The starting design is a 70-residue minibinder against an acyl dehydratase from Actinomycetes. It lays a short strand along an edge of the target's sheet, while its first two helices rest on the neighboring helical surface and the tip of its third touches the target. All structures and outcomes here are computed, not measured, so read every effect on binding as a prediction.

Target sequence: MGITRTATHTFSSEQIDVCARLTGDLGAHHMGGHGDRRMAQGALTLTAVPLLAEPGVHMRKLSFTFLAPVFAGDTVTATVSVQEAEQAPDVPDGHVVLDCEVRVAGDDGAPVLAGTGVAELPRELFAELTREGS

Starting binder sequence: PDITVEEDATDEGLSEEEKRRRREAKQEFDRRLREETDDPELIRRLGQVMAVATGKDGMRRLNDLNDALN

The predicted pose of the binder on its target:
């Protein structure tokens, strides 16, 4: 059974600045020296995705493509579609594993990010998140 | 520009030392995150995203995306 959730999020300059400082500092070993216009905006964009950014959700895999940058004041619409994975190894008792498709778009519908993932979470949490999304 | 990143955040194939390094990196990121902001939504959401990025090659791939966008 497939479930789709959509959420909107507006990025503040404060959030972008925090993200830029954190990824810049953490990436000092791997940055390439490009400063605060970095993927911090990409990483922040992922925070707009419903279901997957919630505590208790473990992303086993994530594959995504950044298609456009996001700036302060921008609002994006994130859509995630999930369905129970057919085969998933090492699933803890009481957990489910989901195949996920992710799209993030700007106000004009232009794509910002697209991706897929594999998420694992407790069944009870999944039920709560999908019920609250109604 | 199109930048593709693949992250595998499972512990499959990781040594115990690699698992410890991932936990330590996540803890350090969370500590710095709380130093930078009091916003509880930002702390929660960015902390969750960076949990994925602290996988096997996650931080390096995020940095590579920055490089490729130039």
């Amino acid at each position: 059974m497939g479930i789709t959730r959509t959420a909107t999020h507006t990025f503040s300059s404060e959030q972008i600045d925090v993200c830029a400082r954190l990824t810049g500092d953490l990436g000092a070993h791997h940055m390439g020296g490009h400063g605060d216009r970095r993927m911090a905006q990409g990483a922040l964009t992922l925070t707009a995705v419903p279901l997957l950014a919630e505590p208790g959700v473990h992303m086993r895999k994530l594959s995504f493509t950044f298609l456009a940058p996001v700036f302060a004041g921008d609002t994006v619409t994130a859509t995630v579609s999930v369905q129970e994975a057919e085969q998933a190894p090492d699933v803890p008792d009481g957990h489910v594993v989901l195949d996920c498709e992710v799209r993030v778009a700007g106000d004009d519908g232009a794509p910002v990010l697209a991706g897929t993932g594999v998420a694992e979470l407790p069944r009870e949490l999944f039920a709560e998140l999908t019920r609250e999304g109604s | 520009p199109d930048i593709t990143v693949e992250e595998d955040a499972t512990d499959e194939g990781l040594s115990e030392e690699e698992k410890r390094r991932r936990r330590e990196a996540k803890q350090e990121f969370d500590r710095r995150l709380r130093e930078e902001t009091d916003d509880p939504e930002l702390i929660r959401r960015l902390g969750q995203v960076m949990a994925v990025a602290t996988g096997k090659d996650g931080m390096r791939r995020l940095n590579d995306l920055n490089d490729a966008l130039n």

Each candidate carries one binder mutation and is compared with the parent sequence, the best design so far.

### Candidate 1: Phe29 to Tyr

Mutating Phe29 to Tyr decreases predicted affinity. In the parent, this first-helix ring rests on target Leu22, but the mutant cannot be placed reliably. The added hydroxyl may suit that nonpolar contact poorly.

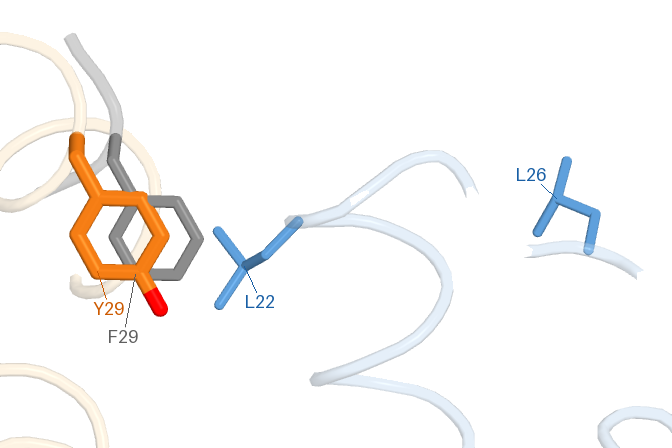
Phe29 to Tyr, with the old side chain gray, the new one orange, and target Leu22 and Leu26 blue. The close-ups each come from a single predicted structure, whose polar contacts are dashed; the discussion ignores those that don't recur across predictions.

### Candidate 2: Leu65 to Ala

Leu65 to Ala ranks higher and is carried forward. In the third helix, leucine only grazes target Phe66, whereas alanine packs against it. Binder Leu62 also gains contact with target Leu46, and binder Leu69 with target Leu67 and Ala68, although binder Val5 loses its packing on target Phe64. The smaller side chain probably lets the helix settle closer.

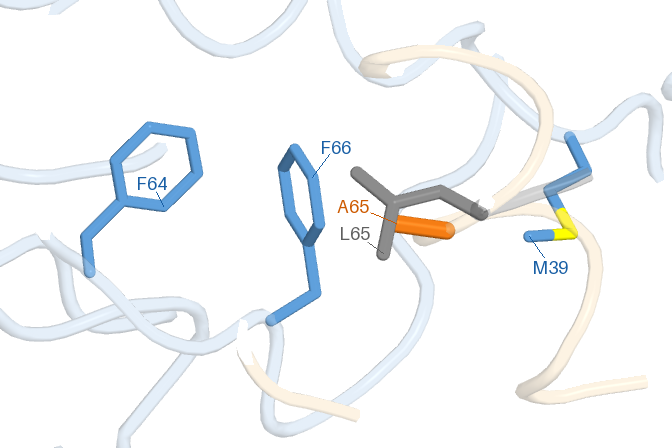
Leu65 to Ala beside target Met39, Phe64 and Phe66.

### Candidate 3: Asp2 to Glu

Asp2 to Glu leaves predicted affinity about the same and is not kept. The longer acid, in the N-terminal loop, gives up a hydrogen bond to target Thr65. New hydrogen bonds elsewhere, to target Leu22 and His30, may compensate.

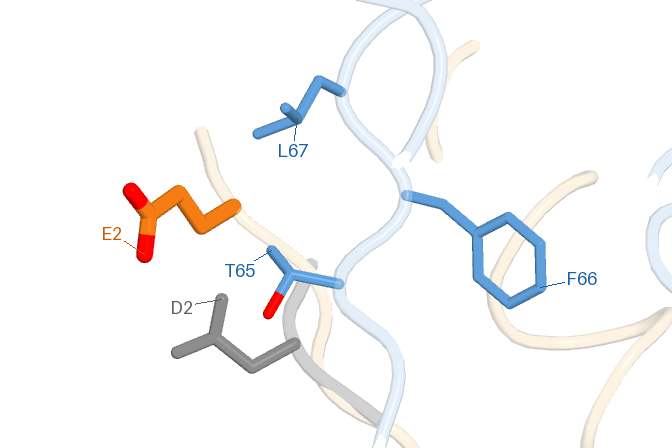
Asp2 to Glu near target Thr65, Phe66 and Leu67, with the old binder overlaid on the new pose.

### Candidate 4: Asn63 to His

Asn63 to His comes out behind in the prediction. From the third helix, asparagine hydrogen-bonds to target Thr23 and Asp25 and to the backbone of Gly42 and Ala43. Histidine bonds instead to the backbone of target Thr23 and Gly24. Its bulkier ring seems unable to reproduce the compact amide's network.

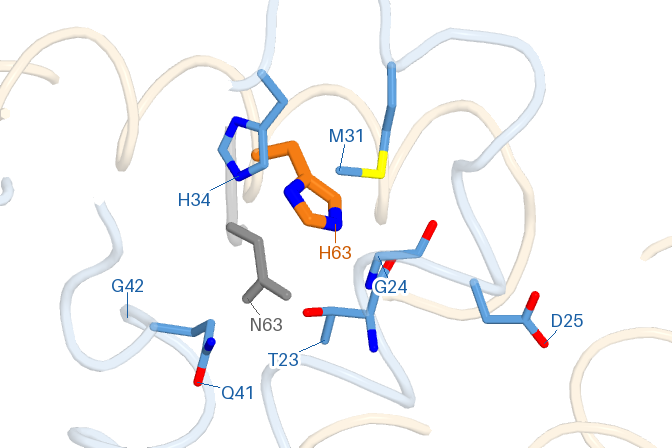
Asn63 to His among target Thr23, Gly24, Asp25, Met31 and Gly42.

### Candidate 5: Ala9 to Gly

Changing Ala9 to Gly makes little difference to the ranking, so alanine stays. This loop position has no stable target contact in the parent, while glycine forms backbone hydrogen bonds with target His58 and Arg60. The cost of ordering a more flexible loop may cancel that gain.

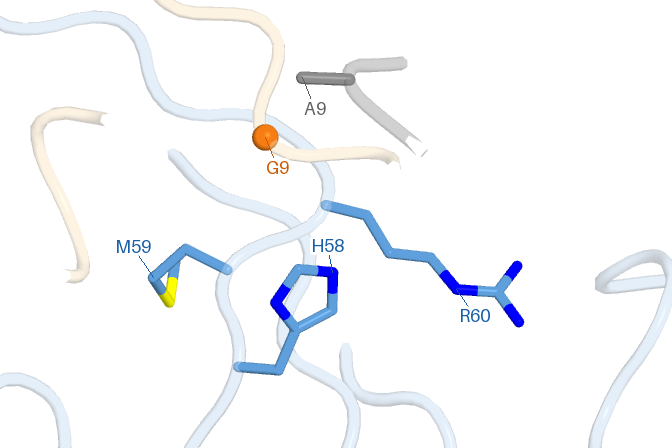
Ala9 to Gly alongside target His58, Met59 and Arg60.

### Candidate 6: Asp67 to Ala

Asp67 to Ala ranks about level with the parent and is set aside. The third-helix aspartate lies near another negative charge, target Asp25. Alanine removes that pairing and just brushes target Met39, so the repulsion appears to cost little.

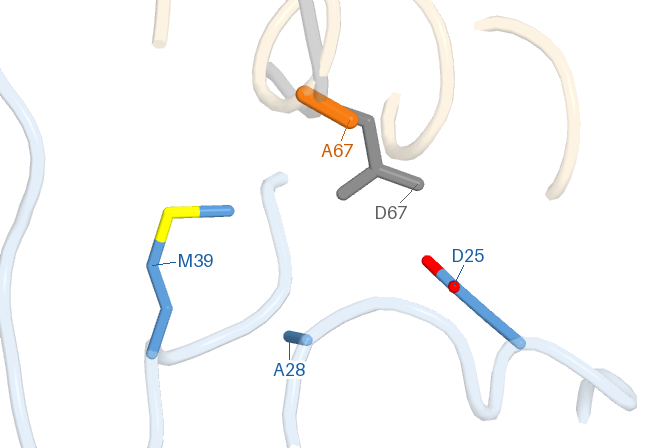
Asp67 to Ala near target Asp25, Ala28 and Met39.

### Candidate 7: Pro1 to Ile

Predicted affinity decreases on changing Pro1 to Ile. The terminal proline shares a backbone hydrogen bond with target Phe66, which isoleucine hardly reaches. The larger hydrophobic group apparently finds no packing to repay the lost bond.

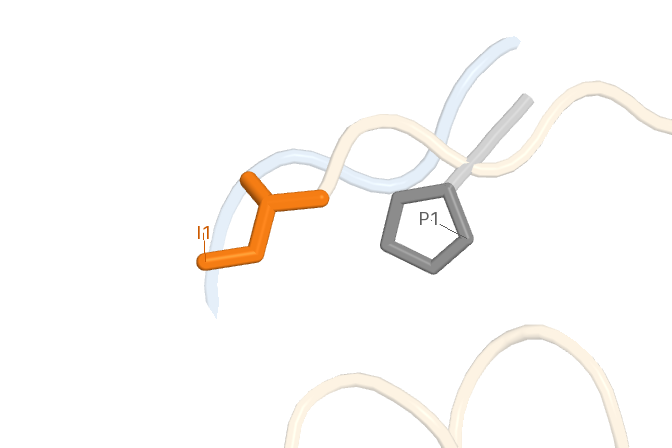
Pro1 to Ile, with the old binder superimposed on the new pose and no target residue close enough to draw.

### Candidate 8: Phe29 to Val

Phe29 to Val ranks far lower. Phenylalanine covers target Leu22, while the valine variant yields no trustworthy bound arrangement. Valine is shorter and less favorable in helices, and either trait could matter. Together with the tyrosine result, this suggests a need for a large, fully nonpolar side chain.

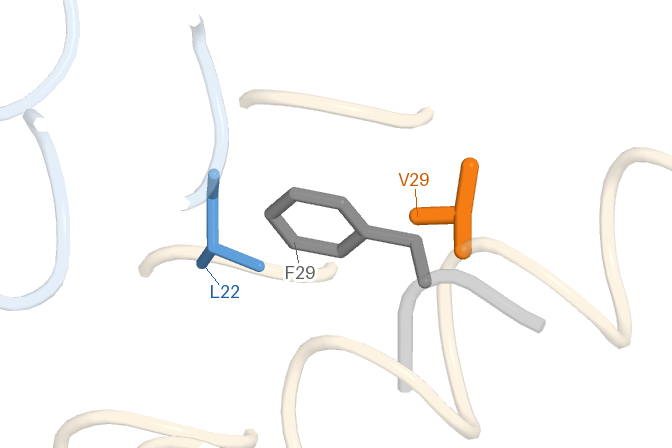
Phe29 to Val opposite target Leu22.

### Candidate 9: Glu6 to Tyr

Glu6 to Tyr roughly ties with the parent, which is retained. On the binder strand, glutamate makes only glancing contact with target Arg60. Tyrosine lies against target Lys61 and pairs its backbone with target Leu62, yet these added contacts bring no clear predicted benefit.

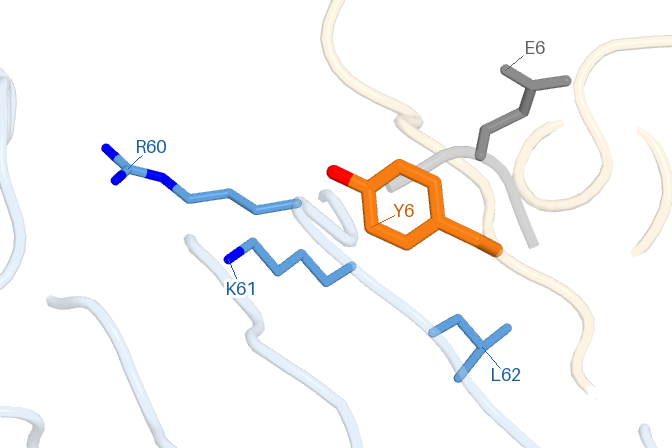
Glu6 to Tyr beside target Arg60, Lys61 and Leu62.

### Candidate 10: Arg60 to Phe

Mutating binder Arg60 to Phe lowers the ranking. The third-helix arginine scarcely meets target Thr23, whereas phenylalanine packs against it, and binder Asp67 gains contact with target His30. The contacts do not explain the decrease.

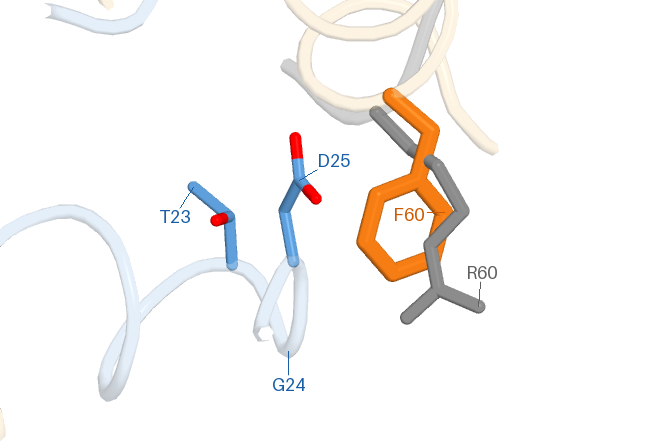
Binder Arg60 to Phe near target Thr23, Gly24 and Asp25.

### Candidate 11: Leu62 to Ile

Binder Leu62 to Ile increases predicted affinity and joins Ala65 in the parent sequence. Both side chains reach from the third helix to target Leu46 and Phe64, but isoleucine trades contact with target Ala43 for Gly42 and Phe66. Binder Asp2 also gains hydrogen bonds to the backbone of target Phe64 and Phe66. Branching closer to the backbone, at the beta carbon, may fit this hydrophobic pocket better.

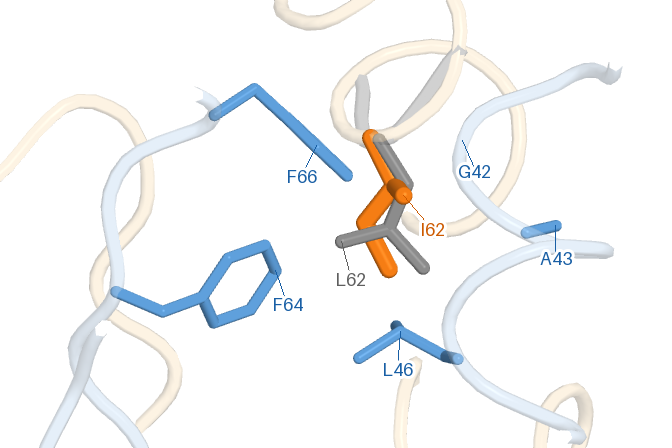
Binder Leu62 to Ile among target Gly42, Ala43, Leu46, Phe64 and Phe66.

### Candidate 12: Asn63 to Glu

With Asn63 changed to Glu, predicted affinity decreases. Glutamate keeps the hydrogen bond to the backbone of target Gly42 and adds one to His30, but loses those to Thr23 and Ala43. As with histidine, a larger replacement seems to miss the geometry of asparagine, whose short amide can both donate and accept hydrogen bonds.

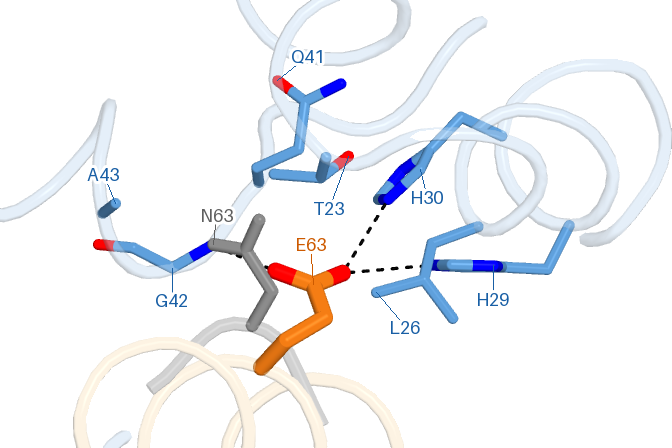
Asn63 to Glu with target Thr23, His30, Gln41, Gly42 and Ala43.

### Candidate 13: Ile62 to Ala

Ile62 to Ala falls behind in the prediction. Alanine still touches target Phe64 and Phe66 but no longer reaches Gly42 or Leu46, and some contacts at the binder's N-terminus disappear. A lone methyl group probably leaves the pocket underfilled.

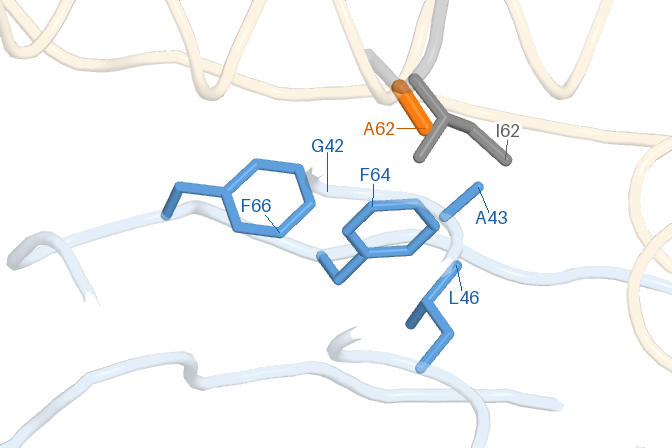
Ile62 to Ala facing target Gly42, Leu46, Phe64 and Phe66.

### Candidate 14: Thr37 to Met

Thr37 to Met sharply decreases predicted affinity. Threonine sits in the loop between the first two helices, against target Val18. The methionine variant's placement is too uncertain to interpret, though a long side chain may be hard to accommodate at this turn.

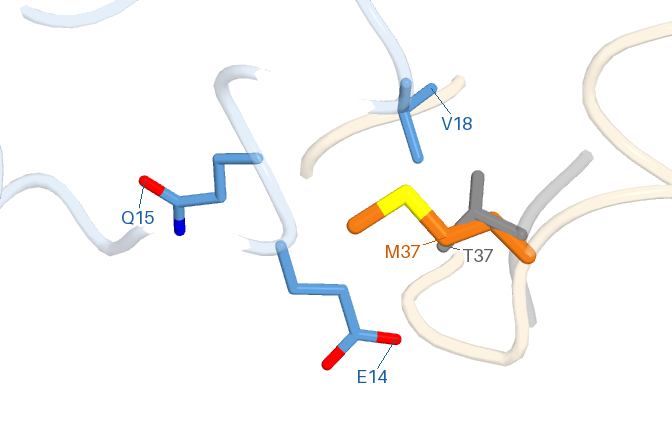
Thr37 to Met near target Glu14, Gln15 and Val18.

### Candidate 15: Leu42 to Ile

Leu42 to Ile comes out far behind in the prediction. In the second helix, leucine spans target Gln15 and Val18, while isoleucine keeps only Gln15. The pairing of the binder's N-terminal segment also shifts. The swap that helps at position 62 is costly here, perhaps because reaching Val18 takes leucine's more distant branch point.

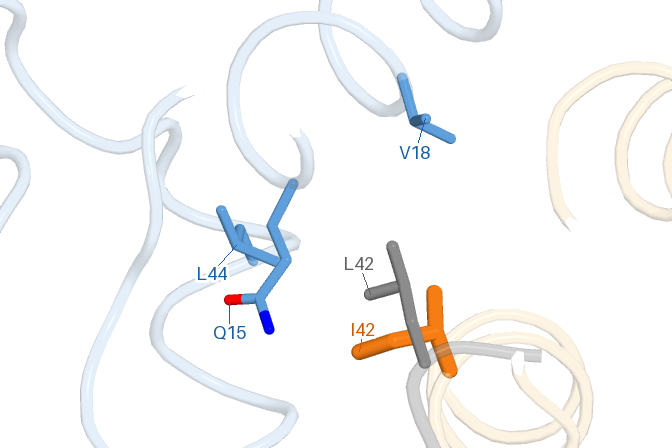
Leu42 to Ile beside target Gln15, Val18 and Leu44.

### Candidate 16: Glu7 to Leu

Glu7 to Leu comes out ahead in the prediction and enters the parent sequence. In the previous parent, this strand residue contacts target His58 and pairs with the backbone of target Arg60. Leucine pairs with target Leu62 instead and packs against Phe64, while binder Val5 replaces Asp2 as that phenylalanine's backbone partner. A nonpolar side chain beside the aromatic ring plausibly stabilizes this strand alignment, which the starting design also uses.

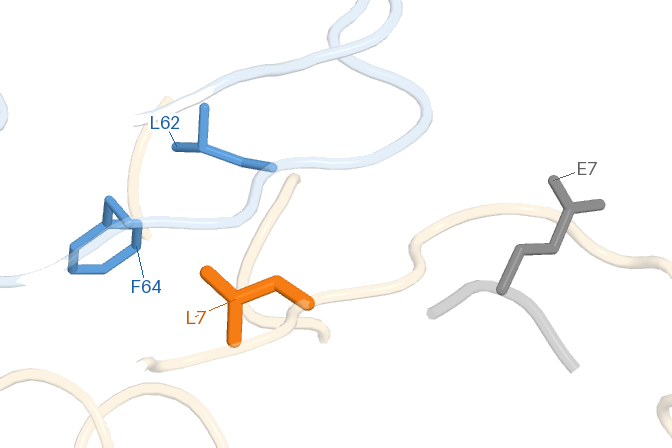
Glu7 to Leu by target Leu62 and Phe64, with the old binder overlaid on the new pose.

### Candidate 17: Ile62 to Val

Predicted affinity holds about steady with Ile62 to Val, and isoleucine stays. Valine meets the same target residues: Gly42, Ala43, Leu46, Phe64 and Phe66. This supports the idea that beta branching matters more here than isoleucine's extra carbon.

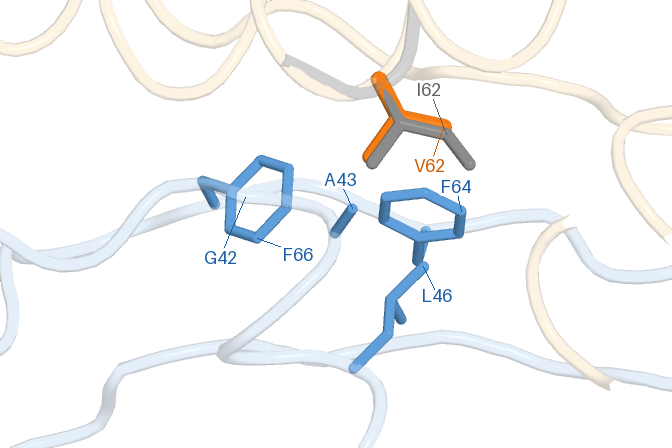
Ile62 to Val among target Gly42, Ala43, Leu46, Phe64 and Phe66.

### Candidate 18: Arg44 to Gly

Arg44 to Gly ranks about the same and is not adopted. The second-helix arginine hydrogen-bonds to the backbone of target Ala53 and leans on Ala53 and Pro55, whereas glycine makes no lasting contact. Those interactions evidently add little, possibly because water competes for the polar groups.

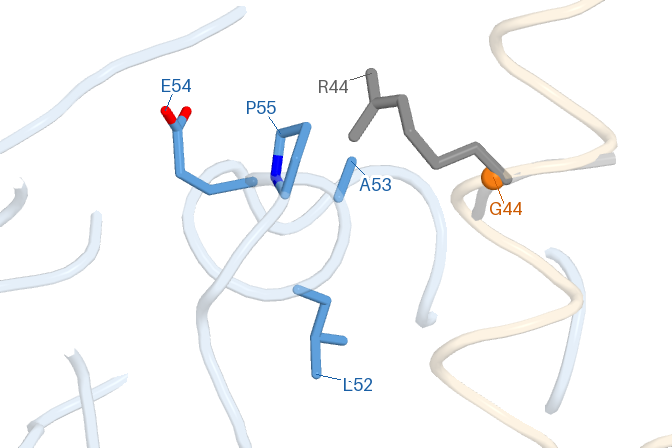
Arg44 to Gly near target Leu52, Ala53, Glu54 and Pro55.

### What the predictions favor

The best design overall is candidate 16, which combines Leu65 to Ala, Leu62 to Ile and Glu7 to Leu. It ranks far higher than the start, and its interface is modeled with confidence.

Final binder sequence: PDITVELDATDEGLSEEEKRRRREAKQEFDRRLREETDDPELIRRLGQVMAVATGKDGMRRINDANDALN

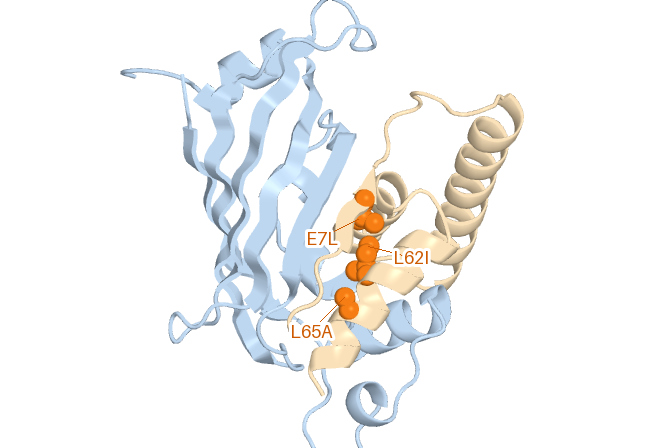
The final complex, with the target pale blue, the binder pale orange, and side chains that differ from the start as orange spheres.

The predictions favor a binder that pairs its strand with the target's sheet edge and fits nonpolar side chains around target Leu46, Phe64 and Phe66. On the binder, that means leucine at position 7, a beta-branched isoleucine or valine at 62, and a small alanine at 65. Next to this patch, binder Asn63 supplies a compact amide for target Thr23 and the backbone of Gly42 and Ala43. Along the target helix bearing Gln15, Val18 and Leu22, binder Phe29, Thr37 and Leu42 are preferred over every replacement tried.

Binder positions 2, 6, 9, 44 and 67 tolerate the mutations tested. The predictions argue most strongly against valine at 29, methionine at 37 and isoleucine at 42. They also disfavor tyrosine at 29, alanine at 62, histidine or glutamate at 63, isoleucine at 1 and phenylalanine at 60. Against this target, they reward side chains shaped to their sites more than added bulk or hydrophobicity alone.